Scientist: The target is a bacterial DUF4440 domain-containing protein: MTQVRQAIEEENAKFGEAVRQADGAAIAGLYTEDATLLPPDSDLIKGRGGIEAFWKGGLQMGIKEAVLTTVDLSGGGDLAYEIGKFALKIQPEGQEPIEQKGKYVVVWKKAPDAGWKLHVDIWNSGPAATQGR

The starting design is a 70-residue minibinder: DDDDDDDEEEVEELEEEADELVDEILEKYEDNEEKDEDVKYMYIWYRRYFRRSPKFLKYFIKLLKKLYLK

Predicted structure:
């Protein structure tokens, strides 16, 4: 499990780097081809193409950083599930950065020739009462 | 909570303006599927994470005008 956790934390770092580069295709490439994204209050999004379009939308809205912090990780074989927290830095042009926080569950899937990839990704806001403050 | 009545009215006015701009942009670019998709996903992000804040609403409106109306 220690090696699996380290590999997943490396993938989370790649996610953050792709966000900093504003590279929606790079973000989508970290998911499996048939991954499922479950954003809050939205229909599910299936497949790497739709996931790329979704993240491109967020980048256009001004998302500049995503910091992903693993809280718990478990699983076995080629499957792992991660509970984590995220912080998004959003910087409207000419304004101070704003931070949005939440938590997630990611089901990770290891491909024989590609390493660990996000397979199911569900998240929601942190304490709901603090959203927008 | 009750001291936020002015903020709530401002948010409602800005949300109406944002909705009207999205509709205007989707009509303007109705034959451009790529730009329609961009605006639709930006609107999803706005509605989930950015609404209820006058600052974010003003930003979203300004961004739409900059990218699609000028």

Where do they meet?

Colleague: The binder's second and third helices cover a helical stretch of the target around F54, G57 and M61. Nearby lie the target's P40 and D41 loop, strand residues I90 and W123, and another loop carrying P92 and Q95. All the structures and binding effects here come from computational prediction, not from laboratory measurement.

Scientist: The first trial is D38S/R48L/F60L. Binder R48 touches target P40, forms a salt bridge with D41 and hydrogen-bonds to S125. Binder F60 touches target M61, and D38 has no stable partner. What happens?

Colleague: Predicted affinity is about unchanged, so the start remains the baseline, the best design so far. L48 trades the polar bonds for packing on target P40 and F54, perhaps an even exchange, and L60 still reaches M61.

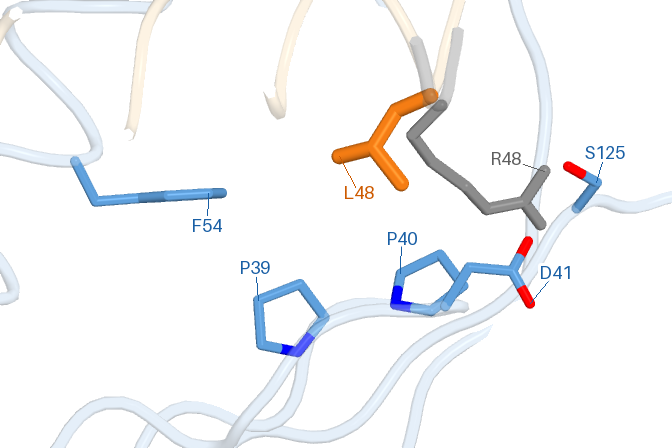
R48L near target P40, D41 and F54, with the old side chain gray, the new one orange and target residues blue. Only one of the repeated predictions is pictured each time, with dashes for its possible hydrogen bonds; the text counts only contacts that most of the models share.

Scientist: What about W45T/F50W/K55L? W45 lies against target F54, W55, G57, G58 and I63, hydrogen-bonding to the F54 backbone. F50 touches target M61 and I90, and K55 touches Q95.

Colleague: This is expected to hurt, and the binder can no longer be placed reliably. Threonine probably cannot cover the glycine surface as a broad indole ring does, though the other mutations may contribute.

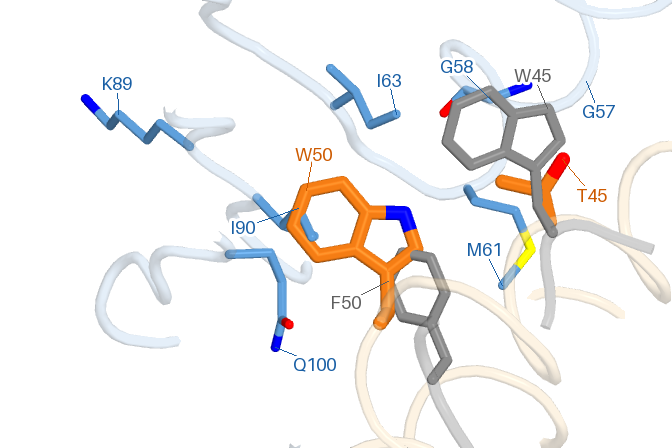
W45T/F50W laid onto the baseline's pose, near target G57, G58, M61 and I90.

Scientist: And R48Q/Y59W/L67K? R48 has its salt bridge to target D41. In the third helix, Y59 rests on target P92 and L67 makes no lasting contact.

Colleague: Predicted affinity is higher, and this becomes the baseline. Q48 keeps only target P40, W59 spans M61 and P92, and K67 hydrogen-bonds to target Q60. The larger ring and new bond may outweigh the lost salt bridge.

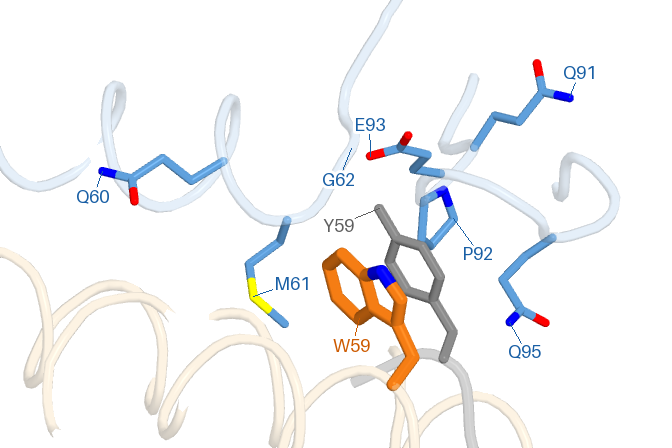
Y59W beside target M61 and P92.

Scientist: Next is Y46L/Y49T, in the second helix. Y46 grazes target M61, and Y49 now sits against I90 and Q100.

Colleague: The predicted effect is neutral, so the baseline stays. L46 packs against target M61, T49 retains I90, and binder F50 gains I98. Those additions may offset losing the rings.

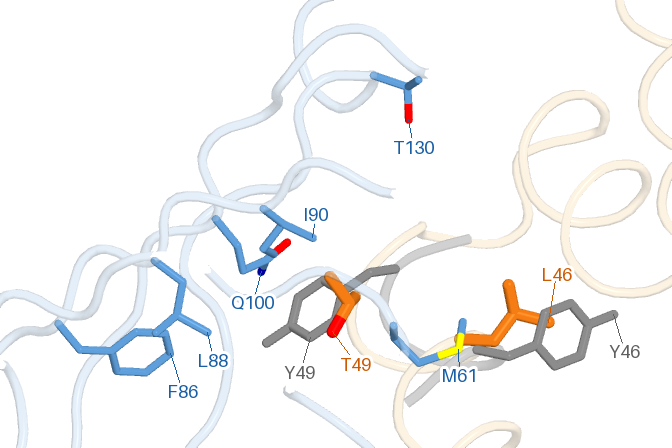
Y46L/Y49T near target M61, I90 and Q100.

Scientist: What does M42F/L57I/L63F do? M42 lies over target G57, Q60 and M61, L63 only brushes the latter two, and binder L57 has no steady partner.

Colleague: Predicted affinity is much higher, and all three carry forward. F42 keeps the methionine's partners, F63 settles against target Q60 and M61, and I57 stays out of contact. Binder W59 also gains a hydrogen bond to the target's E93 backbone. The aromatic rings plausibly enclose M61 more fully, but their separate contributions are unknown.

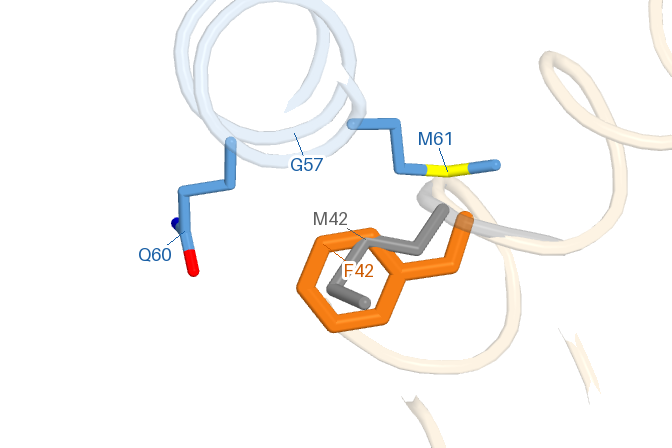
M42F against target G57, Q60 and M61.

Scientist: Then I25L/E37L, in the first and second helices. Neither old residue touches the target consistently.

Colleague: The pair is expected to help and joins the baseline. L25 remains off the interface, while L37 meets target A53 and binder Y41 gains target G50. Leucine probably suits this small nonpolar patch better than charged glutamate does.

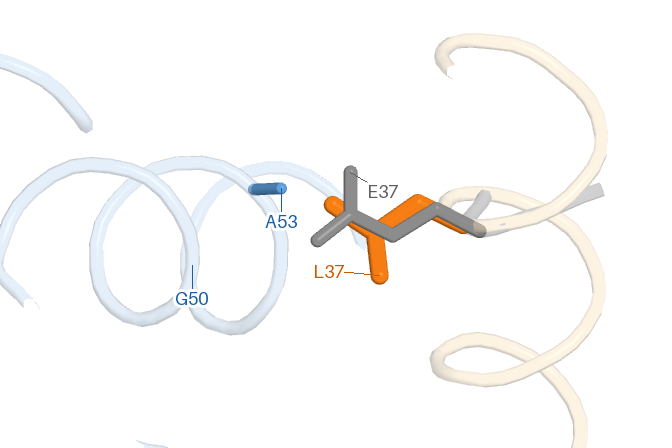
E37L next to target G50 and A53.

Scientist: How about L37I/F50N? L37 touches target A53, and F50 nestles among target M61, I90 and P92.

Colleague: The predicted effect is negative. Neither replacement holds a stable contact, and binder Y49 loses target L88 while gaining I63. Asparagine seems too short and polar for that hydrophobic patch, although losing A53 may matter too.

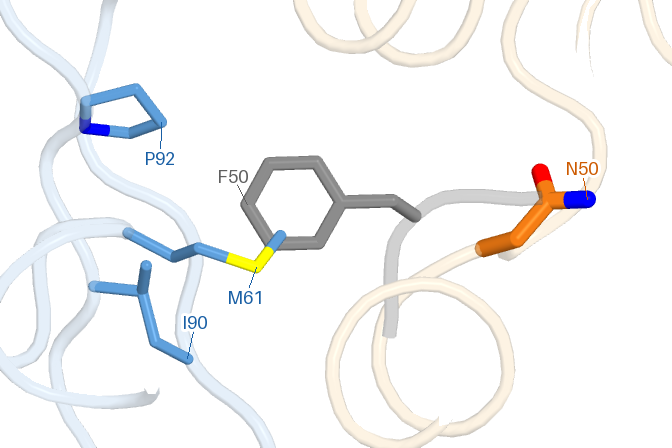
F50N near target M61, I90 and P92.

Scientist: And D1N/D7S/Y41I? The aspartates have no regular target partners, while Y41 covers target I45, G50, A53 and F54.

Colleague: Predicted affinity hardly moves, and the baseline holds. I41 keeps only target A53 and F54, and binder I44, W45 and F63 shed some packing. The contacts don't explain why this is tolerated.

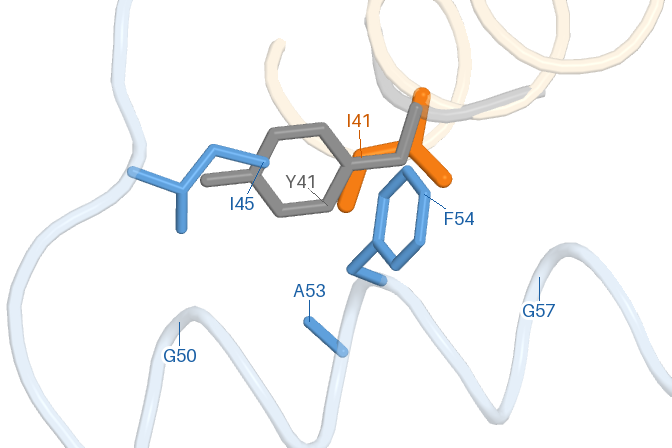
Y41I among target I45, G50, A53 and F54.

Scientist: What of L37N/F50Y/F60Y? L37 meets target A53, both phenylalanines touch M61, and F50 also reaches I90 and P92.

Colleague: Predicted affinity is lower. N37 loses target A53, while both tyrosines keep their packing and Y50 adds a hydrogen bond to the M61 backbone. The cost could lie at position 37, or in burying hydroxyl groups that prefer water.

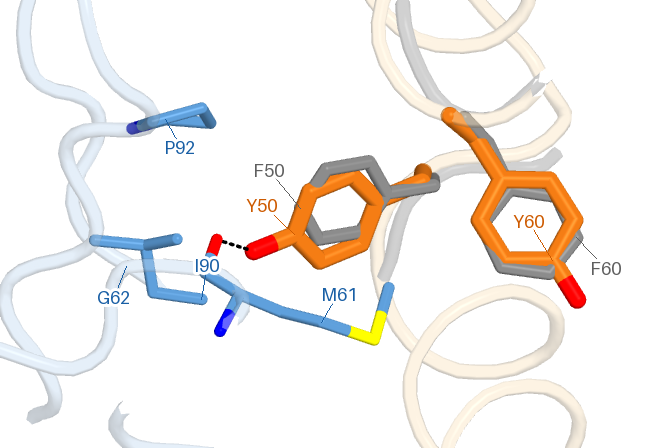
F50Y/F60Y around target M61, I90 and P92.

Scientist: Now Y41I/L69K. Y41 spans target I45, G50, A53 and F54, and L69, in the binder's tail, has no steady contact.

Colleague: This combination is expected to hurt. I41 again gives up target I45 and G50, and binder W45 loses G57. Similar losses are tolerated in the earlier Y41I trial, so they don't settle the cause.

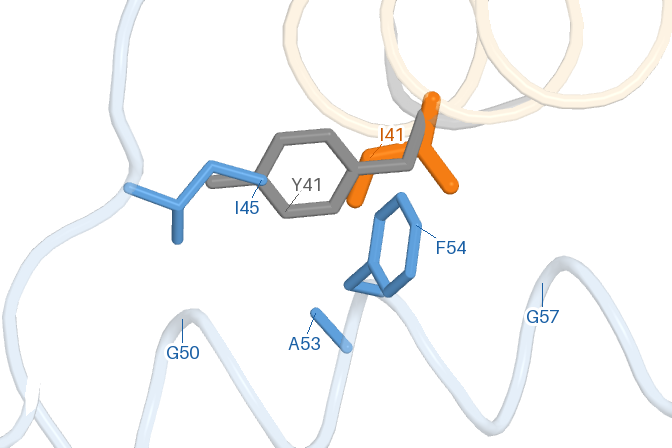
Y41I with target I45, A53, F54 and G57.

Scientist: What happens with Y41N/I44V/W59N? Y41 has those same partners, and I44 touches target S42 and F54. W59 lies on target M61, P92 and Q95 and bonds to the E93 backbone.

Colleague: The prediction is essentially level, and nothing carries forward. N41 keeps only target F54, V44 preserves its packing, and N59 retains just the backbone bond. New hydrogen bonds from binder Q48 to target D41 and from Y49 to W123 may compensate, although Q48 loses its own bond to W123.

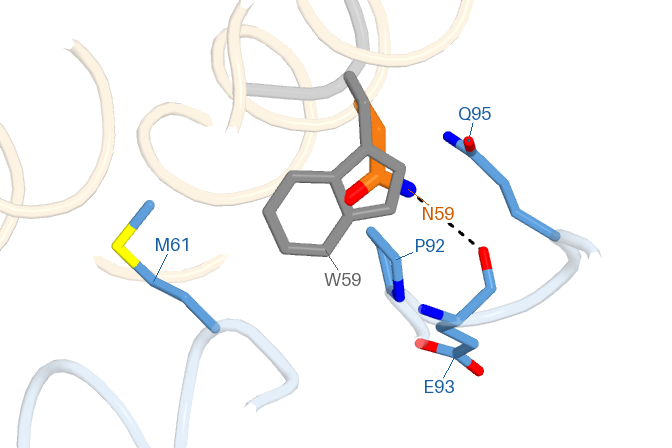
W59N beside target M61, P92, E93 and Q95.

Scientist: And L37W/I44Y/K55T? L37 touches target A53, I44 touches S42 and F54, and K55 skims Q95.

Colleague: The predicted effect is strongly negative. W37 spreads onto target G49 and G50, Y44 adds P39 and a bond to the P40 backbone, and T55 still skims Q95. However, binder R47 loses its bond to the target's D41 backbone, and Q48 loses P40. The bulkier rings may gain contacts by displacing their neighbors.

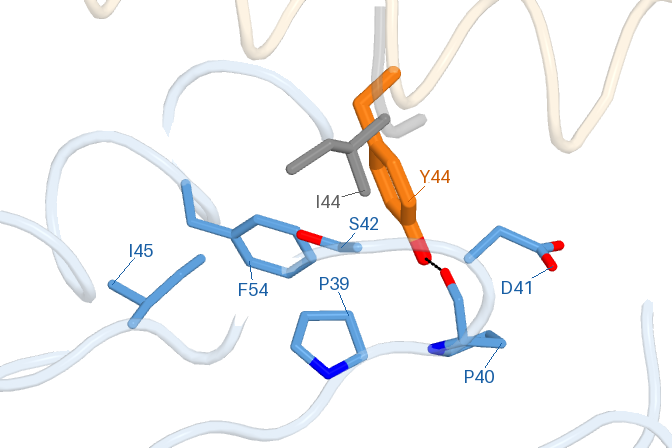
I44Y near target P39, P40, S42 and F54.

Scientist: Next is Q48L/W59V/F60Y. Q48 touches target P40 and hydrogen-bonds to W123, W59 bridges target M61 and the P92 loop, and F60 touches M61.

Colleague: Predicted affinity comes out lower. L48 keeps target P40 without the W123 bond, V59 loses M61 and the E93 bond, and Y60 stays on M61. The missing hydrogen bonds may matter, as may the tyrosine, which also appears in an earlier unfavorable trial.

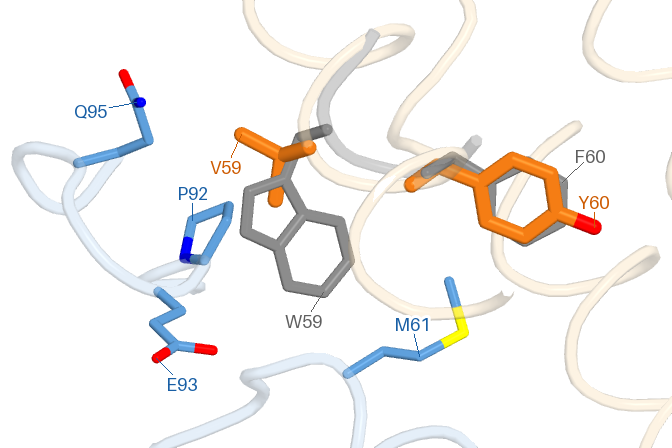
W59V/F60Y by target M61, P92 and E93.

Scientist: What about W45H/Q48M/F63S? W45 covers the target helix from F54 to M61, plus I63. Q48 meets target P40 and W123, and F63 meets target Q60 and M61.

Colleague: These are expected to hurt. H45 bonds to the target backbone at F54 and G58 but misses I63, M48 keeps only P40, and S63 falls out of contact. An extra backbone bond apparently cannot make up for the combined losses.

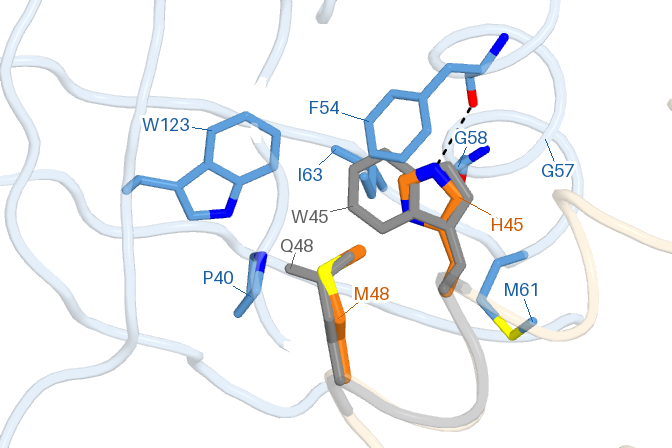
W45H/Q48M near target P40, F54, G58 and W123.

Scientist: And Y46R/Y49H/F60H? Y46 grazes target M61, Y49 lies across L88, I90 and Q100, and F60 rests on M61.

Colleague: Predicted affinity is far lower. R46 still only grazes target M61, H49 loses L88, and H60 has no stable partner. Binder R47 also loses its backbone bond to D41. Added charge and polarity probably suit this hydrophobic area poorly.

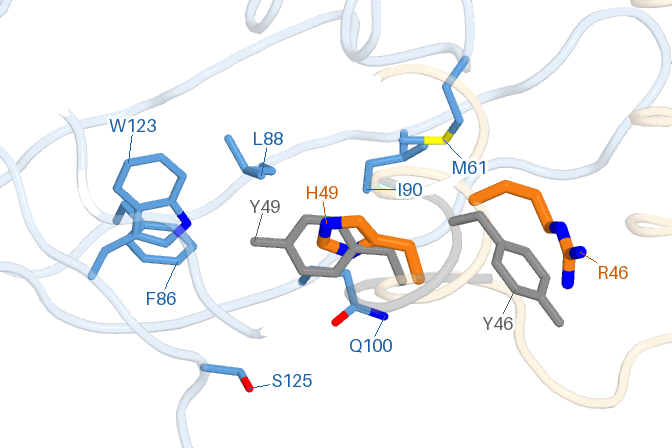
Y46R/Y49H near target M61, L88, I90 and Q100.

Scientist: How does R47Q/Q48M/F60L fare? R47 bonds to the target's D41 backbone, Q48 meets P40 and W123, and F60 touches M61.

Colleague: It is expected to hurt a great deal. M48 packs against target P40, F54 and W123, but Q47 and L60 disengage, and binder F63 leaves target Q60 and M61. The binder seems to loosen at both the loop and the helix. F60L is tolerated in the first trial, so context likely matters.

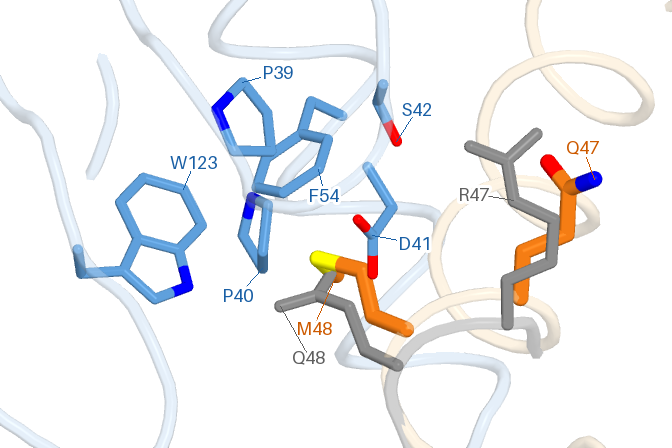
R47Q/Q48M beside target P40, D41, F54 and W123.

Scientist: Then I44Y/W45L/R52H. I44 touches target S42 and F54, W45 covers the glycines and bonds to the F54 backbone, and R52, in a binder loop, brushes target Q100.

Colleague: The predicted effect is sharply negative, with no dependable binding position to inspect. Leucine lacks the indole's flat face and hydrogen-bond donor, which may be the reason, but I44Y also features in an earlier large drop.

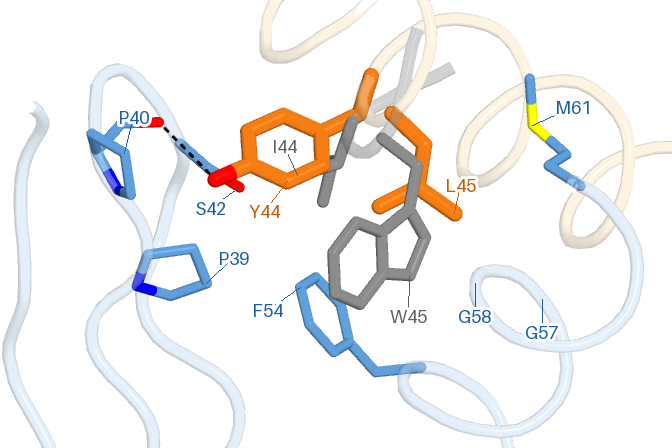
I44Y/W45L with target S42, F54, G57 and G58.

Scientist: What about L69K/K70Q? Neither tail residue has a regular target partner.

Colleague: Predicted affinity stays about the same, as does the baseline. Both replacements remain off the interface, which probably explains it.

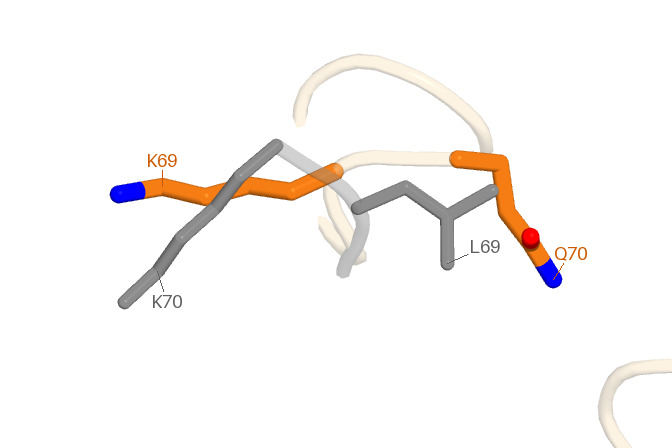
L69K/K70Q, with no target residue close enough to draw.

Scientist: And Y46F/Y49T/K55P? Y46 lightly touches target M61, Y49 covers L88, I90 and Q100, and K55 skims Q95.

Colleague: The predicted effect is negative. F46 and P55 remain marginal contacts, while T49 keeps target I90, bonds to Q100 and loses L88. Y49T is tolerated alongside Y46L earlier, so the cost may reflect the newer L88 contact, or proline disturbing the third helix.

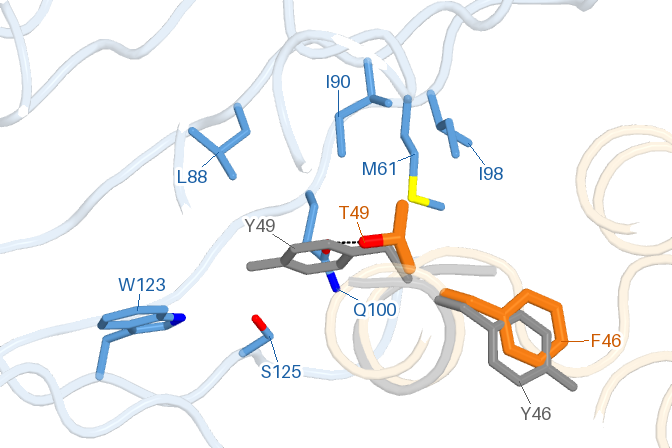
Y46F/Y49T near target M61, L88, I90 and Q100.

Scientist: Which design is best overall?

Colleague: The one combining R48Q/Y59W/L67K, M42F/L57I/L63F and I25L/E37L. Its predicted affinity is much higher than the start's, and its interface is modelled with confidence: DDDDDDDEEEVEELEEEADELVDELLEKYEDNEEKDLDVKYFYIWYRQYFRRSPKFIKWFIKFLKKKYLK

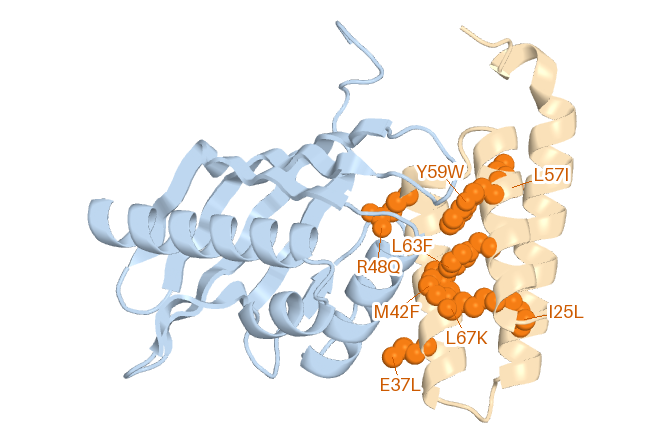
The final complex, with the target pale blue, the binder pale orange and side chains that differ from the start as orange spheres.

Scientist: So what does this target want from a binder?

Colleague: The predictions favor aromatic cover over the target helix, with binder W45 on the glycines and F42, F50, W59, F60 and F63 around target M61. Binder L37 and Y41 extend that cover to target A53, and Y49 reaches the strands. Position 44 seems to suit a compact side chain such as isoleucine or valine. At the edges, the favored design has hydrogen bonds from R47 to the target's D41 backbone, Q48 to target W123 and K67 to target Q60.

Because the mutations come in groups, rules for single positions are inferences. Positions 41, 49 and 59 accept smaller residues in some combinations, and the ends of the chain appear permissive. The predictions argue against shrinking W45, putting polar groups at 50, 60 or 63, crowding 37 and 44 with large rings, or giving up R47's backbone bond.